# Side-chain swaps in a nanobody against a Streptomyces toxin-antitoxin protein

The target was the cytotoxic translational repressor of a Streptomyces toxin-antitoxin stability system, possibly just one domain of it: MTYELIVPPSIQRQIAGFPVGDQAELIAFFDRLPDECEQITEPRGLEVPDSPVRMRIKGLSRLVVTVLLNDTTITVTVIEITEPHGD

The starting nanobody (VHH) was: EVQLVESGGGLVQPGGSLRLSCAASGFTFSDRAMHWVRQAPGKGLEWIGRIGTRGSTTYAPSLKSLVTISRDNSKNTLYLQMNSLRAEDTATYYCVRGVLLYTGFLGAHWGQGTTVTVSS

Predicted complex (target, then binder):
């Protein structure tokens, strides 16, 4: 099953402000989301059985990406990119 | 360094078939989705299709019955099979690595292109 990747304009603007290495890592991760979103992300908490909406996370080298899977629309939306702790 | 090199273009008669190749290097090919895009003389870019990391394919609706995209991850090679070629298929064909969004490609890398001419 292939999900449609949605990257909102606000997220695209945020990405443009990251260092080039972070941008490249994000893009490689995004490339895999349509076909592999369930395998490469983890639940952000307990998932409700039979819910069509699931919140998932992926830790990268410096960033954490939060995505929302919608199994009714078959979409994966990037909803948040954060830097855990300002190290 | 990311490199994408297309090959297999040339002159072909209407009704014929052609398979294009794209040799990839400088990245883990199996981890990336790939695209074919073409540009006919004097026209804009036309997206042909995408093949995902697990081999799923999506095509432009107008081309779906005429083309097949495949990949061989052991050879780092992307393929485009074209059948029943017509004069309107005359174009330069590019392979592209990047994330295609409504607004265009994010992080695109393009090959140099290979030219297909369909003429009697």
């Amino acid at each position: 099953m292939t999900y449609e990747l949605i990257v909102p304009p606000s997220i695209q603007r945020q990405i443009a402000g990251f260092p080039v290495g972070d941008q490249a890592e994000l893009i490689a991760f995004f490339d895999r989301l349509p076909d592999e979103c369930e395998q490469i992300t983890e639940p952000r908490g307990l998932e409700v059985p039979d819910s069509p909406v699931r919140m998932r996370i992926k830790g990268l080298s410096r960033l954490v990406v939060t995505v929302l899977l919608n199994d009714t629309t078959i979409t994966v939306t990037v909803i948040e990119i954060t830097e855990p702790h300002g190290d | 360094e990311v490199q994408l090199v297309e090959s297999g273009g040339g002159l072909v008669q209407p009704g014929g078939s052609l398979r294009l190749s794209c040799a990839a290097s400088g990245f883990t090919f199996s981890d990336r989705a790939m695209h074919w895009v073409r540009q006919a003389p004097g026209k804009g870019l036309e997206w042909i299709g995408r093949i995902g990391t697990r081999g799923s394919t999506t095509y432009a609706p107008s081309l779906k019955s005429l083309v097949t995209i495949s990949r061989d991850n052991s050879k780092n090679t992307l393929y485009l099979q074209m059948n029943s070629l017509r004069a309107e298929d005359t174009a330069t064909y590019y392979c592209v690595r990047g994330v295609l969004l409504y607004t265009g490609f994010l992080g695109a890398h393009w090959g140099q292109g290979t030219t297909v001419t369909v003429s009697s």

The site took in target Gln12, Ile27, Phe30, Asp31, Pro34 and Asp35 on helices, Glu4, Leu5, Ile6 and Thr75 on strands, and Thr2 and Val7 in loops. At the outset, the binder's CDR1 met target Asp31, CDR2 lay around Asp35 and its neighbours, and CDR3 reached Val7, Ile27, Phe30 and Asp31.

All structures and binding outcomes here were computed, not measured. Numbering is sequential along each chain, with no antibody scheme, and "the parent sequence" means the best design up to that point.

## Leu101→His + Leu106→Lys

Swapping Leu101→His + Leu106→Lys in CDR3 made predicted binding far weaker. Binder Leu101 had rested against target Val7, and Leu106 against Ile27 and Phe30, but the variant could not be placed reliably. Polar side chains probably suited this greasy surface poorly, though the paired change left the blame undivided. The parent sequence stayed.

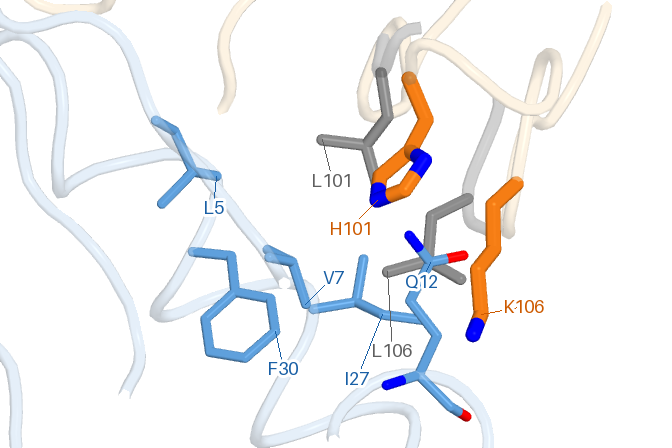
Leu101→His + Leu106→Lys overlaid on the parent pose near target Val7, Ile27 and Phe30, with old side chains gray, new ones orange and target residues blue. Dashes in these pictures mark polar contacts in a single prediction; the description keeps to bonds found in a majority of the models.

## Ala33→Asn + Leu106→Thr

The design with Ala33→Asn + Leu106→Thr was much less likely to bind, by the model, and was dropped. Ala33 in CDR1 had only grazed target Asp31, while binder Leu106 lay against Ile27 and Phe30. No convincing complex emerged. Asparagine may have crowded the interface, or the shorter, more polar threonine may have left hydrophobic surface uncovered.

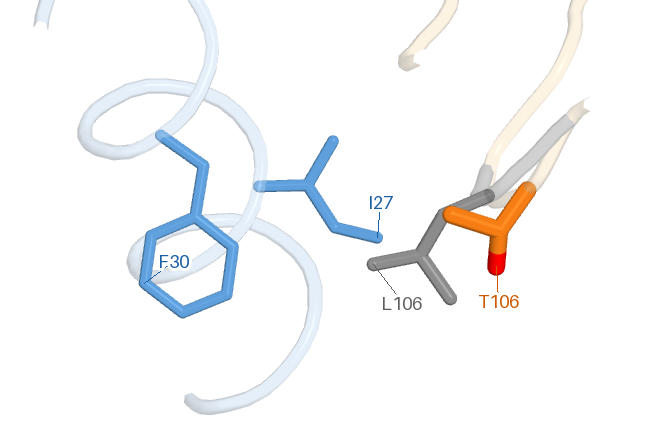
Leu106→Thr overlaid on the parent pose beside target Ile27 and Phe30.

## Tyr102→Arg

Tyr102→Arg in CDR3 was predicted to strengthen binding. The tyrosine had made no lasting contact, whereas arginine formed a salt bridge with target Glu4, on a strand. That charge pair apparently outweighed the hydrogen bonds lost in CDR2, from binder Thr53 to target Asp35 and from binder Ser56 to target Thr2. This design became the parent sequence.

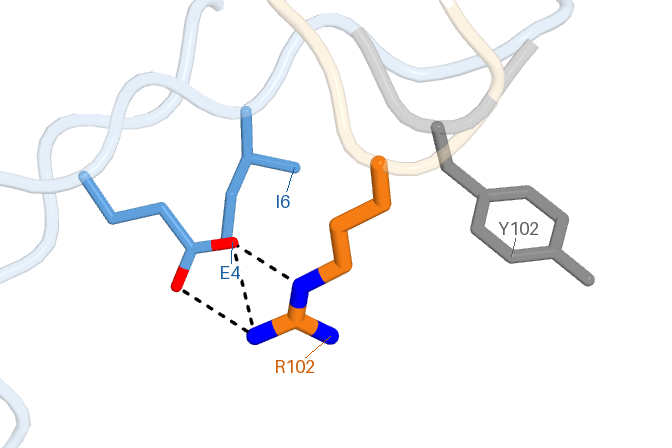
Tyr102→Arg with target Glu4 and Ile6.

## Arg50→Tyr

Arg50→Tyr in CDR2 was expected to hurt badly and was not kept. The arginine had hydrogen-bonded to the backbone of target Asp31, leaned on Pro34 and formed a salt bridge with Asp35. With tyrosine, the model found no dependable binding mode. A stiff, neutral ring presumably could not replace a flexible, positive side chain in this acidic spot.

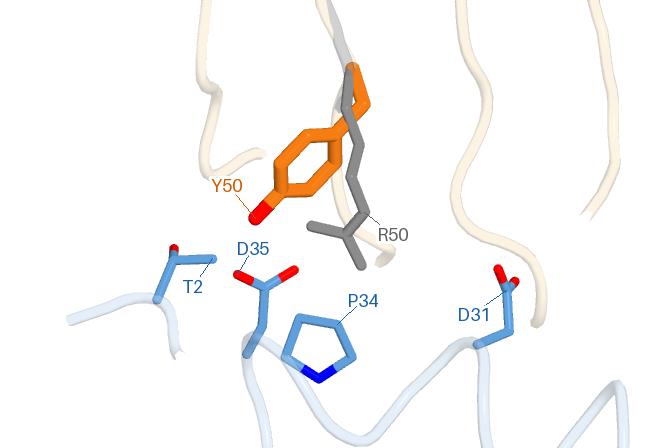
Arg50→Tyr overlaid on the parent pose near target Asp31, Pro34 and Asp35.

## Gly52→Ser + Arg54→Gly

Gly52→Ser + Arg54→Gly, both in CDR2, left predicted binding about the same. Serine settled against target Asp35, which glycine had only brushed. Meanwhile, removing binder Arg54 cost its packing and salt bridge with target Glu36, and binder Ser56 lost its hydrogen bond to Asp35. Gains and losses may have cancelled, or each may have mattered little. Neither swap was retained.

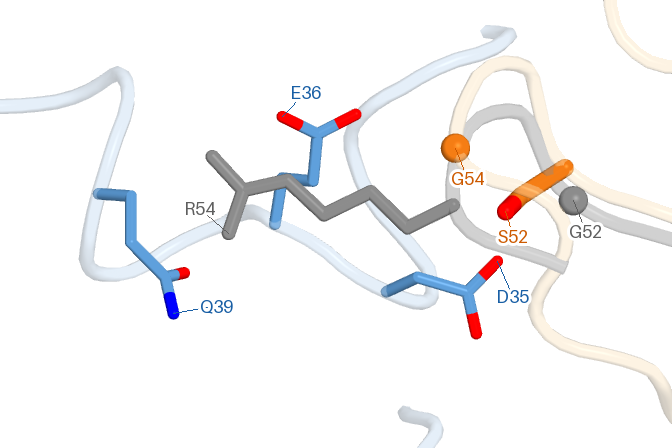
Gly52→Ser + Arg54→Gly with target Asp35, Glu36 and Gln39.

## Leu101→Ile

With Leu101→Ile in CDR3, predicted binding was stronger. Leucine had touched target Leu5 and Val7, and isoleucine kept only Val7, so its own contacts did not explain the gain. Nearby, however, binder Arg102 now pressed on target Ile6, and binder Leu106 reached Val7. The β-branched side chain may have helped the whole loop seat itself. The swap joined the parent sequence.

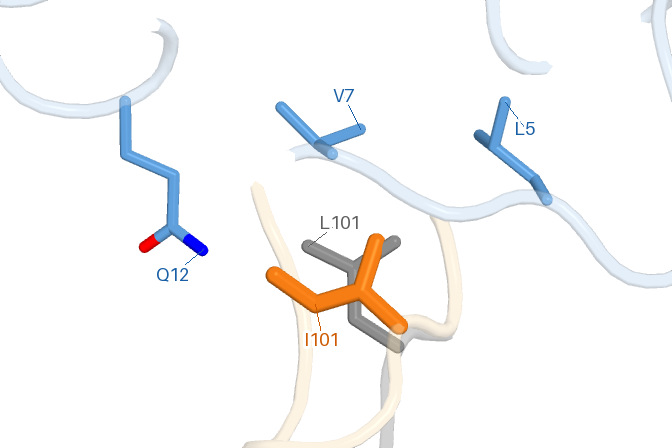
Leu101→Ile with target Leu5, Val7 and Gln12.

## Ser56→Gly

Ser56→Gly in CDR2 was predicted to be harmless, with no real gain either. The serine's hydrogen bond to target Asp35 disappeared, and glycine offered nothing in its place. That bond was probably worth little, perhaps because binder Arg50 already paired with the same carboxylate. The parent sequence kept serine.

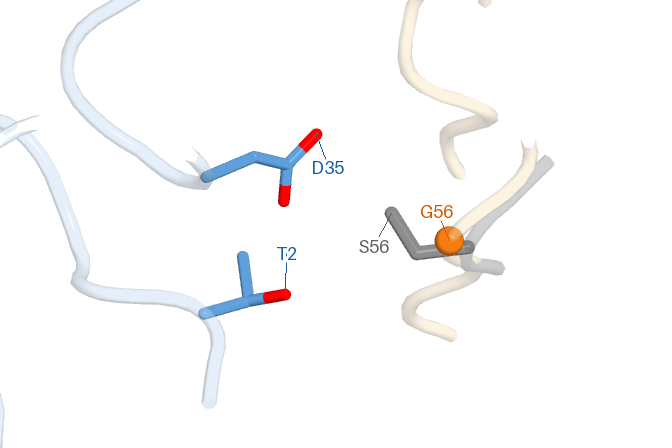
Ser56→Gly with target Thr2 and Asp35.

## Ser56→Arg

Predicted binding hardly moved with Ser56→Arg. In place of the hydrogen bond to target Asp35, the arginine lay against Met1 and Asp35 without forming a salt bridge. Simply bringing a positive charge near an acidic residue seemed insufficient, and the swap was not carried forward.

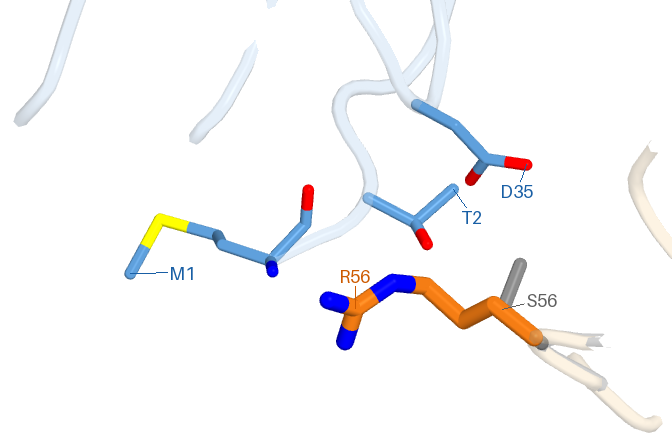
Ser56→Arg with target Met1, Thr2 and Asp35.

## Gly107→Val

Gly107→Val in CDR3 was predicted to be very harmful and was discarded. The glycine had made only glancing contact with target Ile27, yet the valine design had no trustworthy docked structure. Glycine fits tight spaces and allows backbone angles that valine disfavours, so either crowding or a distorted loop could have been responsible.

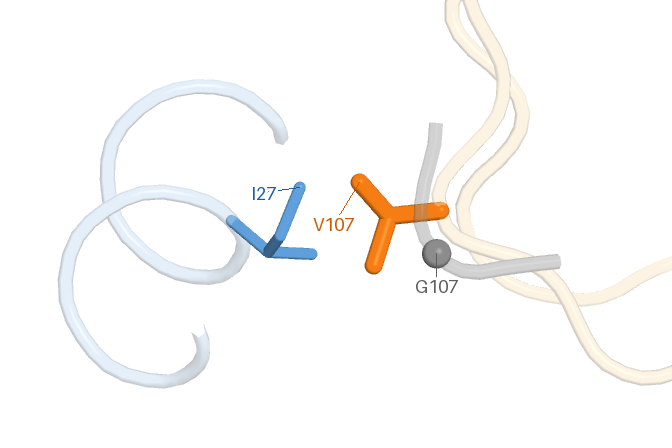
Gly107→Val overlaid on the parent pose beside target Ile27.

## Leu106→Val

Leu106→Val was predicted to weaken binding sharply, so leucine stayed. In the parent sequence, this CDR3 residue spanned target Val7, Gln12, Ile27 and Phe30. With valine, the model could not settle on a complex. Valine is also hydrophobic but is a carbon shorter and branches earlier, which suggested that the patch needed leucine's reach and shape as well as its greasiness.

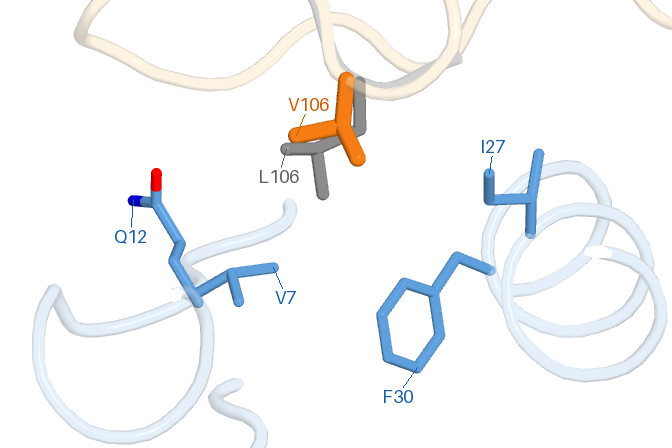
Leu106→Val with target Val7, Gln12, Ile27 and Phe30.

## Val99→Ile

Val99→Ile in CDR3 made the nanobody less likely to bind, by the model. Isoleucine touched target Ile27, Phe30 and Asp31 just as valine had, but binder Leu106 lost its hold on Ile27 and Phe30. Binder Arg54 also came close to the like charge of target Arg32. The extra carbon may have nudged Leu106 off their shared surface. Valine was retained.

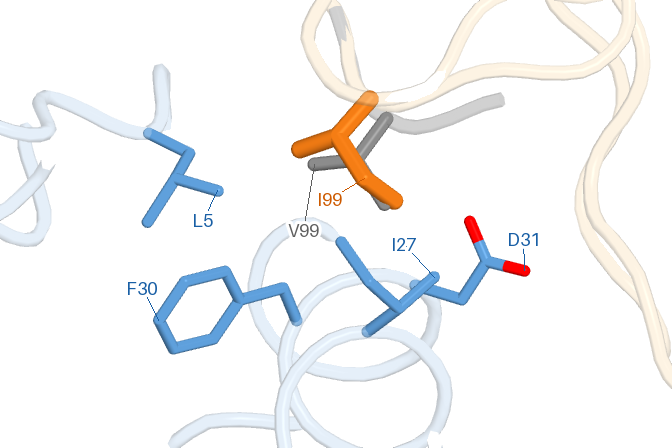
Val99→Ile with target Leu5, Ile27, Phe30 and Asp31.

## Gly52→Asn + Ser56→Tyr

Together, Gly52→Asn + Ser56→Tyr in CDR2 were expected to help. Asparagine both hydrogen-bonded to target Asp35 and nestled against it, where glycine had scarcely reached. Tyrosine gave up the serine's bond to Asp35 and found no stable partner, and binder Leu106 lost contact with target Ile27. The contacts made Asn52 a plausible contributor, but neither swap was tested alone. Both entered the parent sequence.

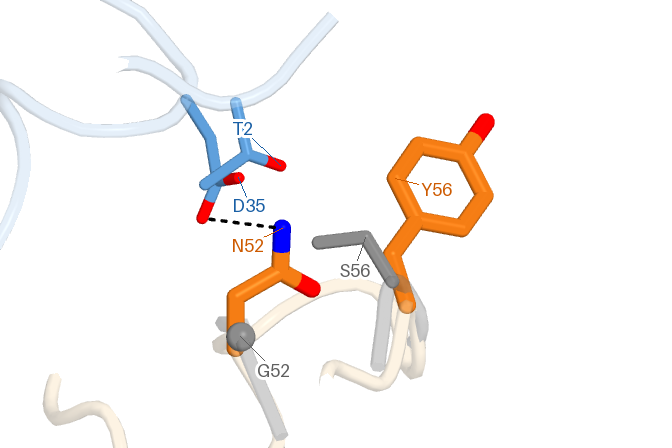
Gly52→Asn + Ser56→Tyr with target Thr2 and Asp35.

## Thr53→Ser

Thr53→Ser in CDR2 was predicted to be neutral. By this stage threonine had no consistent contact with the target, and serine made none either. Binder Arg54 gained a salt bridge with target Glu36 to no evident benefit, hinting that this pairing added little. The parent sequence was unchanged.

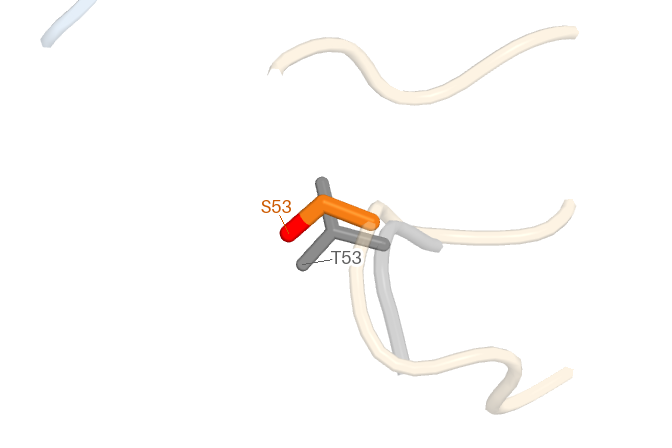
Thr53→Ser, with no target residue near enough to be drawn.

## Arg50→Lys + Thr58→Arg

Predicted binding was far weaker after Arg50→Lys + Thr58→Arg in CDR2, and the pair was set aside. Lysine preserved the salt bridge with target Asp35 but lost the hydrogen bond to the Asp31 backbone and the contact with Pro34. Binder Arg58 rested on target Thr2, which threonine had merely skimmed. The nanobody also shifted, and its Val99 parted from target Ile27. Charge alone may not have replaced arginine's broad guanidinium group at position 50, although Arg58 could also have driven the shift.

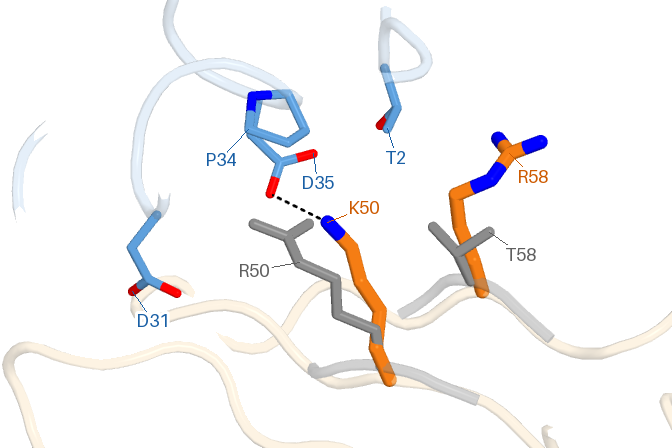
Arg50→Lys + Thr58→Arg with target Thr2, Asp31, Pro34 and Asp35.

## Val99→Met + Ile101→Phe

The CDR3 pair Val99→Met + Ile101→Phe was expected to hurt severely and was not adopted. Binder Val99 had fitted against target Ile27, Phe30 and Asp31, and Ile101 against Leu5 and Val7. The variant gave no credible bound arrangement. Both replacements were hydrophobic but larger, so excess bulk at either or both positions was a reasonable guess.

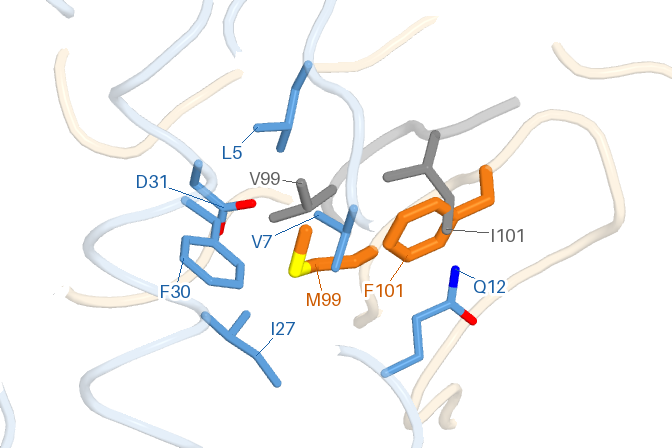
Val99→Met + Ile101→Phe with target Leu5, Val7, Ile27, Phe30 and Asp31.

## Gly98→Leu

By the model, Gly98→Leu made binding much less likely, and the parent sequence stood. This glycine near the start of CDR3 had been just within reach of target Asp31, and with leucine the nanobody's placement became uncertain. So faint a contact could not explain the loss. A large side chain may instead have disturbed the base of the loop.

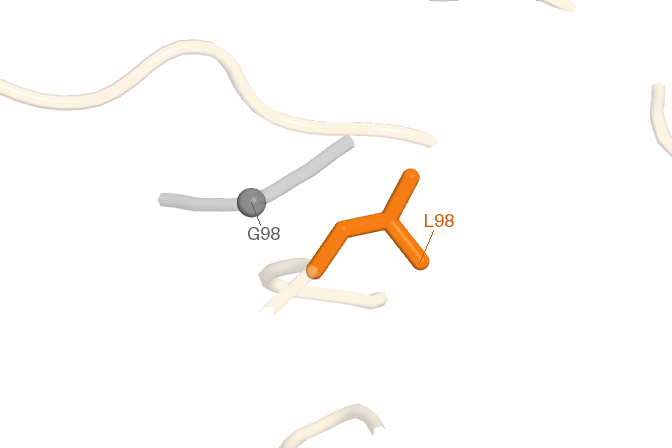
Gly98→Leu, with no target residue close enough to show.

## The best design and what this target wants

The best design carried Gly52→Asn + Ser56→Tyr + Leu101→Ile + Tyr102→Arg. Its predicted binding was far stronger than that of the starting nanobody, and its interface was modelled with confidence.

Its sequence was: EVQLVESGGGLVQPGGSLRLSCAASGFTFSDRAMHWVRQAPGKGLEWIGRINTRGYTTYAPSLKSLVTISRDNSKNTLYLQMNSLRAEDTATYYCVRGVLIRTGFLGAHWGQGTTVTVSS

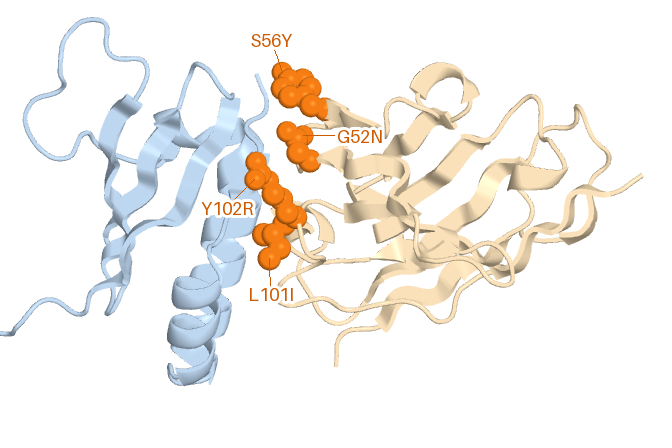
The whole final complex, with the target pale blue, the binder pale orange and side chains that differ from the start as orange spheres.

The predictions favored closely fitted aliphatic side chains in CDR3 over the target's hydrophobic patch. Binder Val99 covered target Ile27 and Phe30, Ile101 covered Leu5 and Val7, and Leu106 spanned Val7, Gln12 and Phe30.

Around that patch, they favored well-placed partners for the target's acidic residues. Binder Arg50 engaged Asp35 and the Asp31 backbone, Arg102 paired with Glu4, and Asn52, introduced alongside Tyr56, hydrogen-bonded to Asp35. In CDR1, the Ala33 backbone and Arg32, which was never varied, held target Asp31. Binder positions 53 and 56 were more forgiving.

The predictions argued against replacing binder Arg50, shortening Leu106 or making it polar, enlarging Val99, and putting bulky side chains at Gly98 or Gly107. Both glycines seemed important despite hardly meeting the target, and at positions 99 and 106 a difference of one carbon was enough to weaken predicted binding.